Researcher: The starting design is an antibody Fv against the ferredoxin component of carbazole 1,9a-dioxygenase from Sphingomonadales.

The target sequence is MTRHRLATLDDVPETGSKAFDVDGRSVLVCRSSAGVFAIENMCSHAYALLEGGKVKGPYIFCPLHGIRFNMRDGTPNGTLTKKPIAVYETELIGDEIYADIPND

The starting design is VH: QVQLVQSGAEVKKPGASVKVSCKGSGYTSTKPTIHWVRQAPGQRLEWIGEIDFQYGETKYNQKFKGRVTLTVDISASTAYMELSSLRSEDTAVYYCARMEFISREFLFSIWGQGTLVTVSS VL: DVVMTQSPLSLPVTPGEPASISCRSSQSPLNKYGNKNINWYLQKPGQSPQLLIYGVSNRFSGVPDRFSGSGSGTDFTLKISRVEAEDVGVYYCMQVLPNSITFGQGTKVEIK

Co-folded model of the target and the binder:
Amino acid sequence: MTRHRLATLDDVPETGSKAFDVDGRSVLVCRSSAGVFAIENMCSHAYALLEGGKVKGPYIFCPLHGIRFNMRDGTPNGTLTKKPIAVYETELIGDEIYADIPND
Amino acid sequence: QVQLVQSGAEVKKPGASVKVSCKGSGYTSTKPTIHWVRQAPGQRLEWIGEIDFQYGETKYNQKFKGRVTLTVDISASTAYMELSSLRSEDTAVYYCARMEFISREFLFSIWGQGTLVTVSS
Amino acid sequence: DVVMTQSPLSLPVTPGEPASISCRSSQSPLNKYGNKNINWYLQKPGQSPQLLIYGVSNRFSGVPDRFSGSGSGTDFTLKISRVEAEDVGVYYCMQVLPNSITFGQGTKVEIK
């Protein structure tokens, strides 16, 4: 795990997401009324990006099949998959967003 | 450093089954998806299916659904492809490959060496 | 299903000359981020496929800069600016869409 400075709050829509490339890893930073989250930018069910999916509270919805992922623990809802998405521990220091990203 | 090493060539009769292994070595992600691809003589590469190592979730090309079974042994870092009810047109080199997600793109950067399966009457 | 169609299927080349291989998909991108998931592989004689280009135009690590990819919509191209003897083999385009992974027929490149 290495802590990375990803963005400032203004770089990410207040209710929405933006992807950032961290050493070849696509990290999706999401903002909503529930806070700021950092997750992997890939749906666990299909070859689809999560970027552009609806963000509501602690949840993001895959644009392809609408699978709901909890951005706190990565868990999906429903029966299409049991595979979670990766969730990266985030910290907001002032307006700067940090996340702990695996080293491989 | 990461390698996929497959089991050796097999000769089978029509109607039999074959099980090909694909062992990963070196550092592996906790989320690797192993894909299976075949190449019949003079034919294009053809995707067979995929399996998630941690959860065992599978997807199959509809052409092979019902005849192919993908499994994993996590402790052995090994994936398996079993193809049943073999026919002469199943004669092919069978590859395993690892799908990677780099900078928003999906790609096969790591391939096994291939396993020739010959089906002859 | 997405069909990938390559042209030409056979490409005899003289070392030092350029080469160009085209690939056409039967289906355009499905999402607003554009489907850029076109990859090119080289299968040298007796070997497994090796990745050359991913995401239409990105060279994979260790791939010489004489290889380049381009394209948009449904039409994609792999170019070799100066063919070398080690470049012989069969070239495949591949697409990844959310529900589909398919390869082109292959283009056999050989020294004439």

How does it sit on the target?

Modeller: All structures and binding effects here are computed, not measured, and numbering is sequential along each chain rather than following an antibody scheme.

The interface centres on target Tyr47, in a loop. Heavy-chain His35 and Glu50 hydrogen-bond to it, while heavy-chain Met99 and Phe106 and light-chain Val96, Pro98 and Ile101 surround it. On one side, heavy-chain Asp52, Tyr55 and Glu57 cover the target loop from Thr81 to Pro84, and heavy-chain Lys59 bonds to the backbone of target His45. Elsewhere, CDR-H3 reaches target Gly24, Met42 and Leu49, and CDR-L1 meets target Glu51 and Gly52.

Researcher: Does light-chain I38L gain or lose affinity against this baseline?

Modeller: Neither; predicted affinity is about the same. This CDR-L1 position makes no lasting target contact as isoleucine or leucine, although light-chain Asn35 now rests against target Leu49. The starting design remains the baseline.

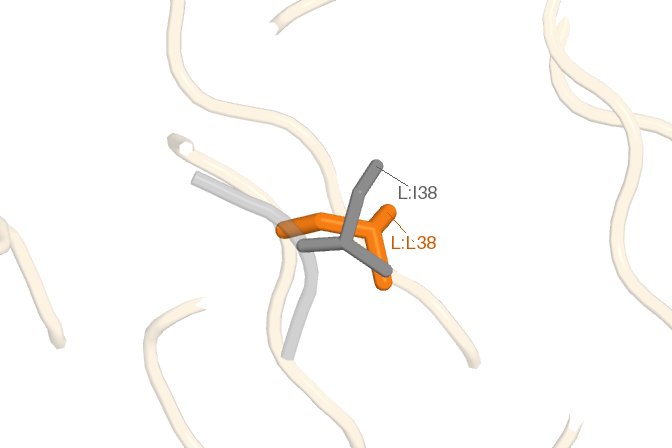
Light-chain I38L, with the old side chain gray and the new one orange; target residues, blue in close-ups, are too distant to appear. The close-ups each come from a single predicted structure, whose polar contacts are dashed; the text follows the consensus of the predictions, so the two can differ.

Researcher: Should we expect light-chain Y33H to improve the binder?

Modeller: No, expect no meaningful change. The CDR-L1 tyrosine lies against target Glu51 and Gly52 and hydrogen-bonds to their backbone, whereas the smaller histidine only grazes target Leu49 and Glu51. Those bonds apparently contribute little, perhaps because water can replace them. Tyrosine stays.

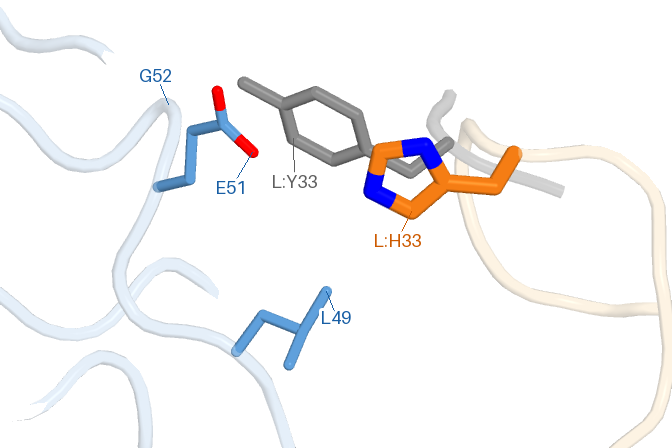
Light-chain Y33H beside target Leu49, Glu51 and Gly52.

Researcher: Is light-chain N99D bad news for binding?

Modeller: No, it is predicted to be good news, and it becomes the baseline. The CDR-L3 asparagine brushes target His65, and aspartate also brushes target His45 and Ala46. Heavy-chain Lys31 gains a hydrogen bond to the backbone of target Pro84, while light-chain Ile101 leaves target Tyr47. A negative charge may suit the nearby histidines, though such faint contacts do not establish that.

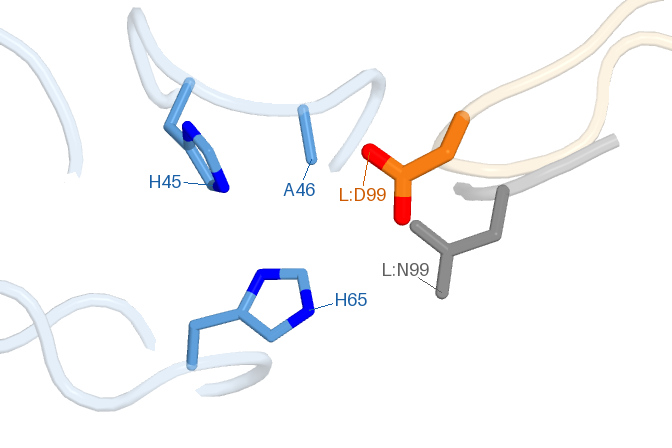
Light-chain N99D near target His45, Ala46 and His65.

Researcher: Would swapping the baseline for heavy-chain R104Y + light-chain D99I improve our hit?

Modeller: No, the prediction is a large setback. In CDR-H3, tyrosine keeps arginine's contact with target Leu49, touches target Ala19 and hydrogen-bonds to target Ser26, but gives up the salt bridge to target Glu51. The isoleucine has no steady target partner, and heavy-chain Lys31 loses its links to target Glu40 and Pro84. Removing either charge could be responsible.

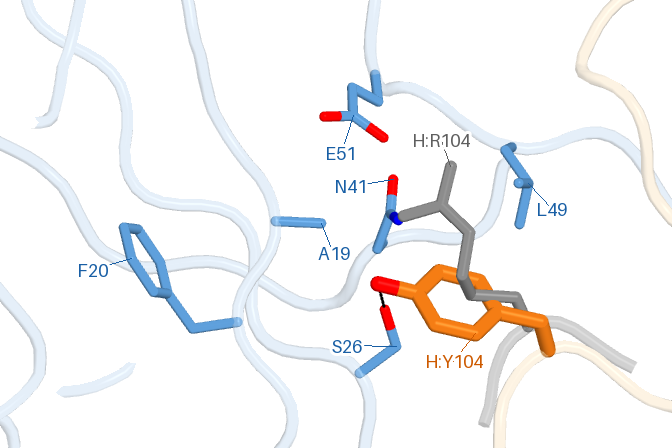
Heavy-chain R104Y among target Ala19, Ser26, Leu49 and Glu51.

Researcher: How would you sort heavy-chain E57D + heavy-chain I102P + light-chain L97I: stronger, weaker or unchanged?

Modeller: Much weaker, as predicted. In the baseline, heavy-chain Glu57 hydrogen-bonds to target Thr81 and the backbone of target Lys82, while heavy-chain Ile102 and light-chain Leu97 only skim the target. The new design cannot be placed reliably, so its contacts are unknown. Aspartate may be too short, or proline may distort CDR-H3, but neither effect is isolated.

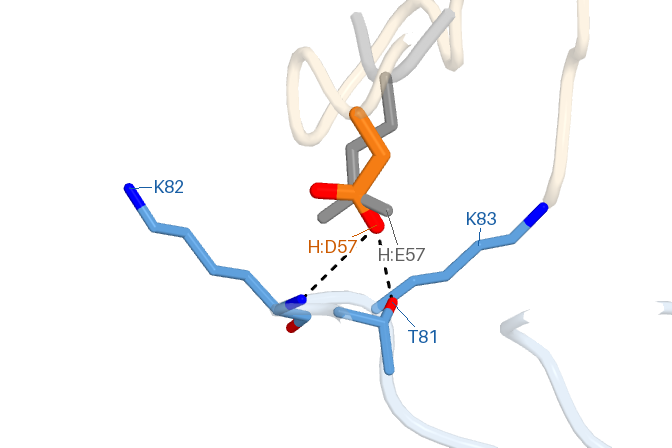
Heavy-chain E57D with target Thr81, Lys82 and Lys83.

Researcher: Does heavy-chain F101R + heavy-chain E105L + light-chain P29S gain or lose affinity?

Modeller: It gains predicted affinity, and all three replacements carry forward. Heavy-chain Phe101, in CDR-H3, lies across target Ser26, Asn41, Met42 and Leu49. Arginine keeps the Met42 contact and forms a salt bridge with target Glu40, which heavy-chain Lys31 gives up. Light-chain Asp99 also gains a hydrogen bond to target His65.

Arginine plausibly suits this spot because its long stem can meet methionine while its charged tip reaches the acid. The other two positions make no steady target contact before or after, but could contribute through loop shape.

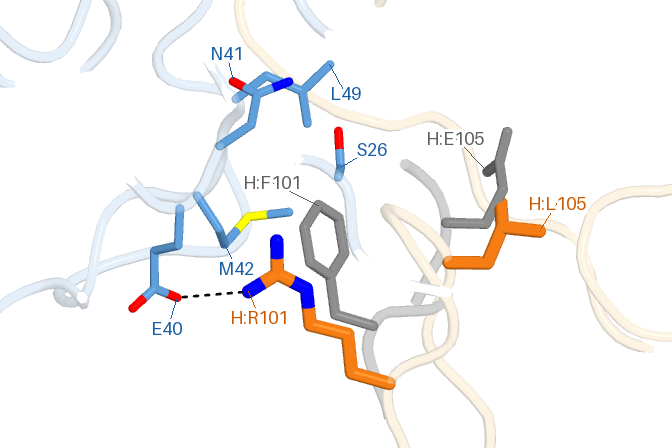
Heavy-chain F101R + E105L with target Ser26, Glu40, Asn41, Met42 and Leu49.

Researcher: If we introduce heavy-chain I102S, should the binder improve?

Modeller: No, expect a decline, so isoleucine stays. Both side chains merely graze target Gly24. However, neighbouring heavy-chain Ser103 trades its backbone-to-backbone hydrogen bond with Gly24 for a bond to the backbone of target Ser26. The branched isoleucine may help hold CDR-H3 in position.

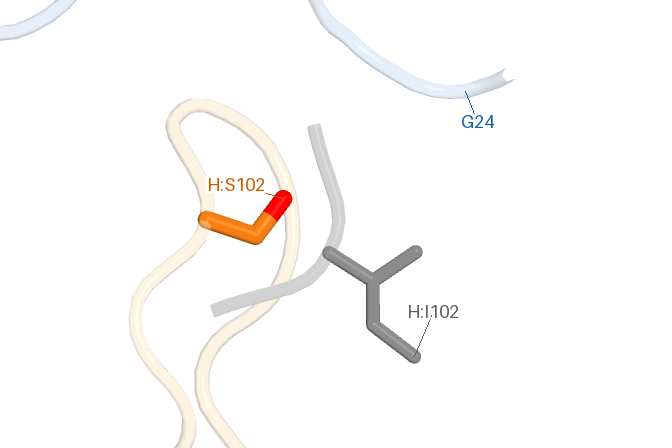
Heavy-chain I102S near target Gly24, with the old binder overlaid on the new pose.

Researcher: Is light-chain V96I + D99H + I101V bad news?

Modeller: Yes, very bad news for predicted binding. In CDR-L3, isoleucine loses the contact Val96 makes with target Tyr47, and histidine leans on target His65 without aspartate's hydrogen bond. Light-chain position 101 has no steady contact either way. Light-chain Pro98 also loses its backbone bond to Tyr47, suggesting that the replacements together unsettle the loop.

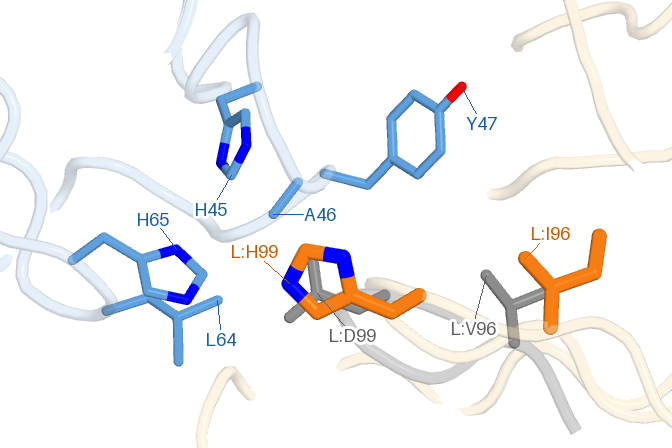
Light-chain D99H + V96I near target His45, Tyr47, Leu64 and His65.

Researcher: Would light-chain N31Y + G34S be an improvement on the baseline?

Modeller: Yes, a predicted improvement, and both join the baseline. In CDR-L1, Asn31 has no stable target contact, whereas the larger tyrosine rests on target Ala48 and hydrogen-bonds to the backbone of target Leu49. Serine loses glycine's faint touch on Leu49, but light-chain Tyr33 now settles against that residue. The new tyrosine's reach is a plausible explanation, though serine may help shape the loop.

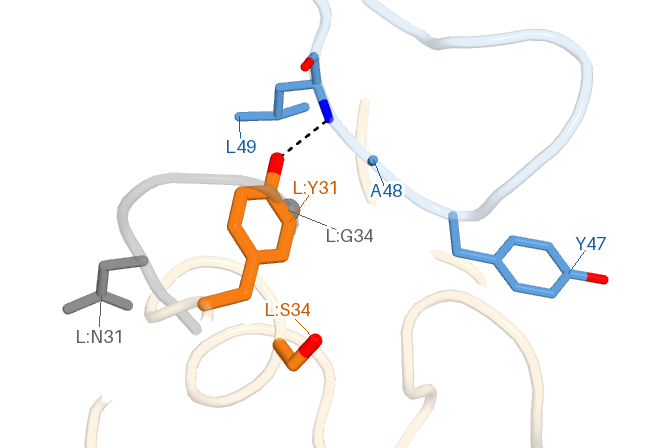
Light-chain N31Y + G34S beside target Tyr47, Ala48 and Leu49, with the old binder overlaid on the new pose.

Researcher: Is light-chain Y31N + L97G stronger, weaker or unchanged?

Modeller: It is modelled as far weaker. Returning to asparagine removes the contacts with target Ala48 and Leu49, and light-chain Tyr33 leaves Leu49 while picking up target Pro63. Heavy-chain Asp52 loses a salt bridge to target Lys83. Glycine skims target Tyr47 just as leucine does, but its flexibility could loosen CDR-L3 and add to the cost.

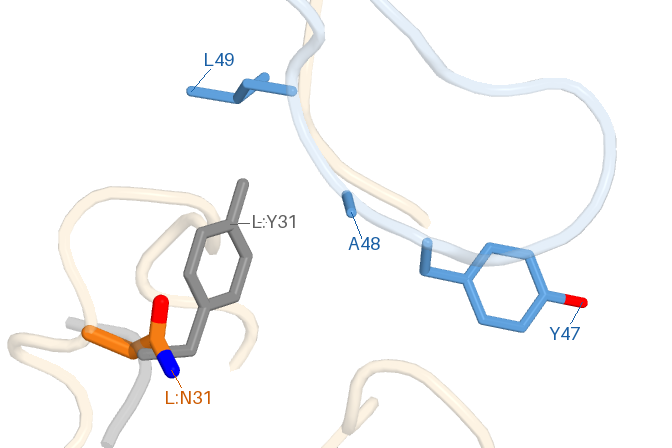
Light-chain Y31N beside target Tyr47, Ala48 and Leu49.

Researcher: Does affinity rise or fall with heavy-chain F106V?

Modeller: Predicted affinity falls. This CDR-H3 phenylalanine spans target Met42 and Tyr47, while valine reaches only Tyr47. Light-chain Tyr33 picks up Met42, but light-chain Tyr31 loses its hold on target Ala48 and Leu49. The large ring appears to fill this hydrophobic space better, and it stays.

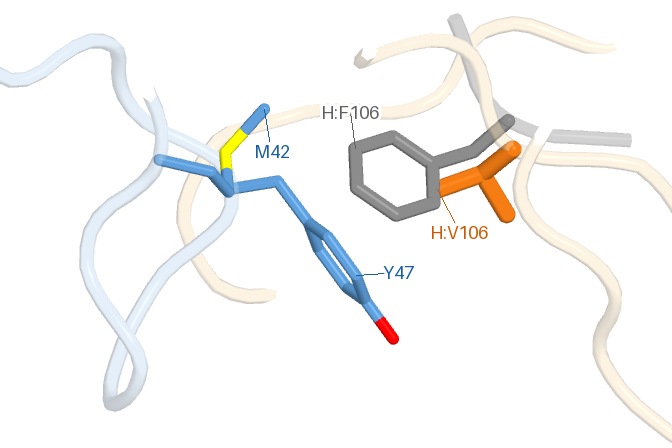
Heavy-chain F106V with target Met42 and Tyr47.

Researcher: Should we expect an improvement from heavy-chain T33V + light-chain L97Q?

Modeller: No, expect a steep decline. Both original residues only brush target Tyr47; the CDR-H1 valine loses that touch and glutamine keeps it. The clearer losses are indirect: light-chain Pro98 and Asp99 no longer hydrogen-bond to target Tyr47 and His65, respectively. Leucine may support CDR-L3 in a way polar glutamine cannot, though threonine's missing hydroxyl could also matter.

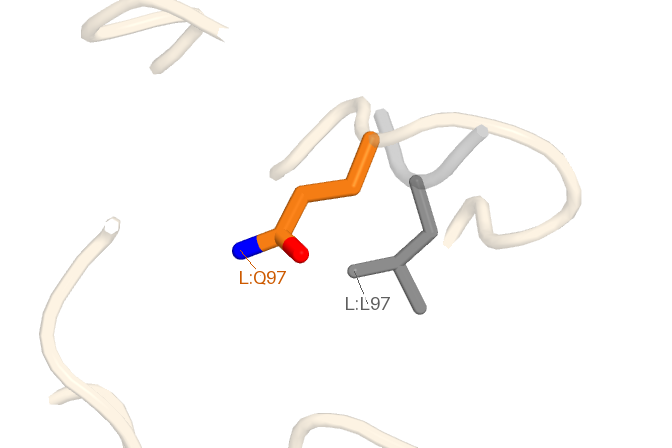
Light-chain L97Q, with no target residue near enough to be drawn.

Researcher: Would heavy-chain E50W be bad news for binding?

Modeller: Yes, the predicted loss is large. Tryptophan still presses against target Tyr47 but lacks the CDR-H2 glutamate's hydrogen bond to it. The salt bridge from heavy-chain Asp52 to target Lys83 also goes, and a new bond from heavy-chain Ser103 to target Asp21 does not compensate. This site seems to favor a hydrogen-bond acceptor over a bulky ring.

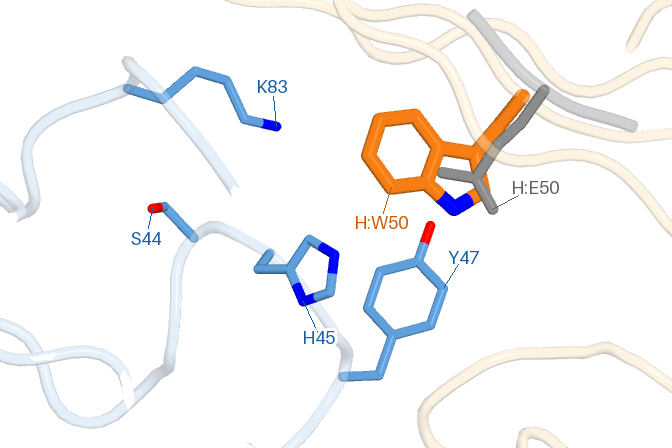
Heavy-chain E50W among target Ser44, His45, Tyr47 and Lys83.

Researcher: Would switching to heavy-chain K59Q + heavy-chain R101L + light-chain Y31F improve our hit?

Modeller: No, it is a major predicted setback. Glutamine loses lysine's hydrogen bond to the backbone of target His45. Leucine keeps neither arginine's salt bridge to target Glu40 nor its contact with target Met42. Phenylalanine, lacking the hydroxyl, holds neither target Ala48 nor Leu49. Each replacement removes a polar interaction, so the blame cannot be assigned to one.

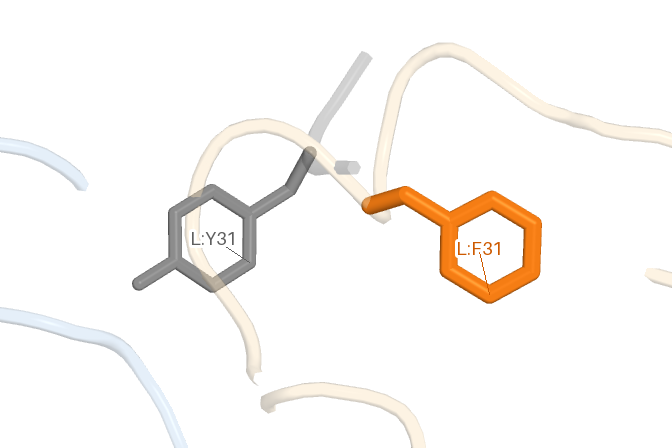
Light-chain Y31F, with the old binder overlaid on the new pose and no target residue close enough to show.

Researcher: Where does heavy-chain K59R belong: stronger, weaker or unchanged?

Modeller: Far weaker in the prediction, despite the conserved charge. Arginine in this CDR-H2 position still bonds to the backbone of target His45 but no longer nestles against that residue. Light-chain Tyr31 also loses target Ala48 and Leu49. The broader tip may shift how the antibody sits, though the contacts only partly explain so large a drop.

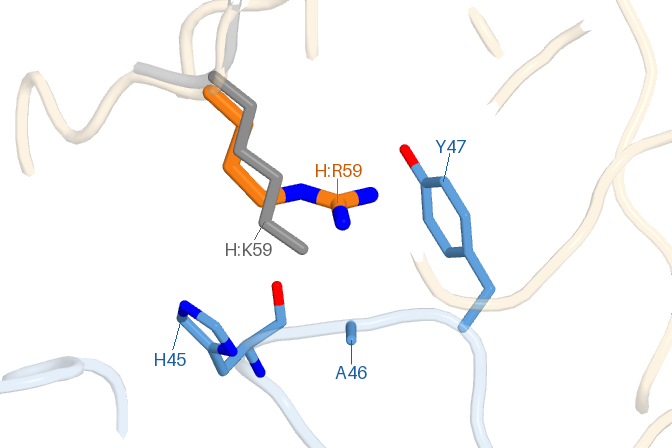
Heavy-chain K59R near target His45, Ala46 and Tyr47.

Researcher: Does heavy-chain R101F + light-chain D99T gain or lose affinity?

Modeller: It loses a great deal of predicted affinity. Phenylalanine recovers its broad contact with target Ser26, Asn41, Met42 and Leu49 but cannot pair with target Glu40. Threonine only grazes target Ala46 and His65, without aspartate's hydrogen bond. Heavy-chain Lys59 also comes close to the like-charged target Lys83. The extra packing apparently cannot offset these combined polar changes.

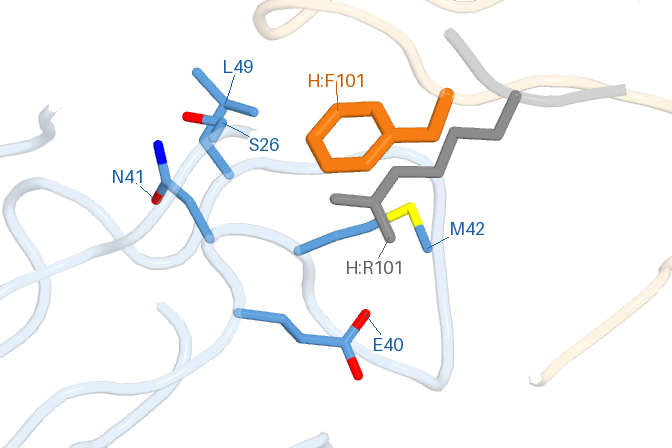
Heavy-chain R101F with target Ser26, Glu40, Asn41, Met42 and Leu49.

Researcher: Which design comes out best overall?

Modeller: The one carrying heavy-chain F101R + E105L and light-chain P29S + N31Y + G34S + N99D. It is predicted to bind far better than the start, with a confidently modelled interface.

Its sequence is VH: QVQLVQSGAEVKKPGASVKVSCKGSGYTSTKPTIHWVRQAPGQRLEWIGEIDFQYGETKYNQKFKGRVTLTVDISASTAYMELSSLRSEDTAVYYCARMERISRLFLFSIWGQGTLVTVSS VL: DVVMTQSPLSLPVTPGEPASISCRSSQSSLYKYSNKNINWYLQKPGQSPQLLIYGVSNRFSGVPDRFSGSGSGTDFTLKISRVEAEDVGVYYCMQVLPDSITFGQGTKVEIK

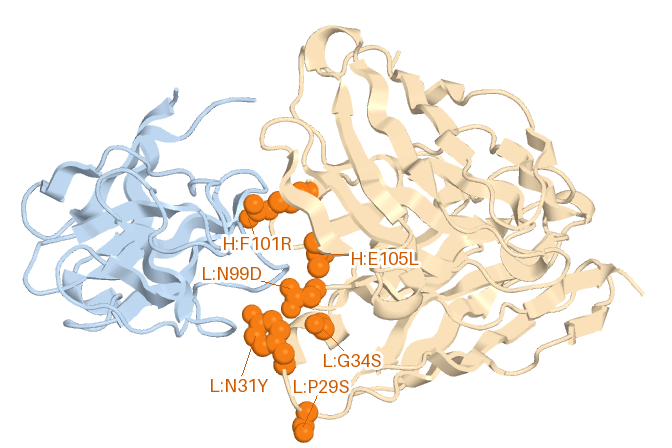
The whole final complex, with the target pale blue, the binder pale orange and side chains that differ from the start as orange spheres.

Researcher: What does this target want from a binder?

Modeller: The predictions favor enclosing target Tyr47 with both polar and hydrophobic partners. Heavy-chain His35 and Glu50 and the backbone of light-chain Pro98 supply hydrogen bonds, while heavy-chain Met99 and Phe106 and light-chain Val96 supply packing.

Around that centre, they favor light-chain aspartate at 99 facing target His65 and heavy-chain lysine at 59 against target His45. Heavy-chain arginine at 101 for target Glu40 and light-chain tyrosine at 31 for target Ala48 and Leu49 also look favorable, though each arrives with other replacements. The best design retains acidic heavy-chain Asp52 and Glu57 and aromatic Tyr55 along the target's lysine-bearing loop from Thr81 to Pro84.

In the heavy chain, the predictions argue against tryptophan at 50, shrinking the ring at 106 to valine, and even the conservative arginine at 59. They also disfavor combinations that strip away salt bridges and hydrogen bonds. Residues that hardly meet the target deserve care too: heavy-chain Ile102, and possibly light-chain Leu97, may hold the loops where their neighbours can make contact.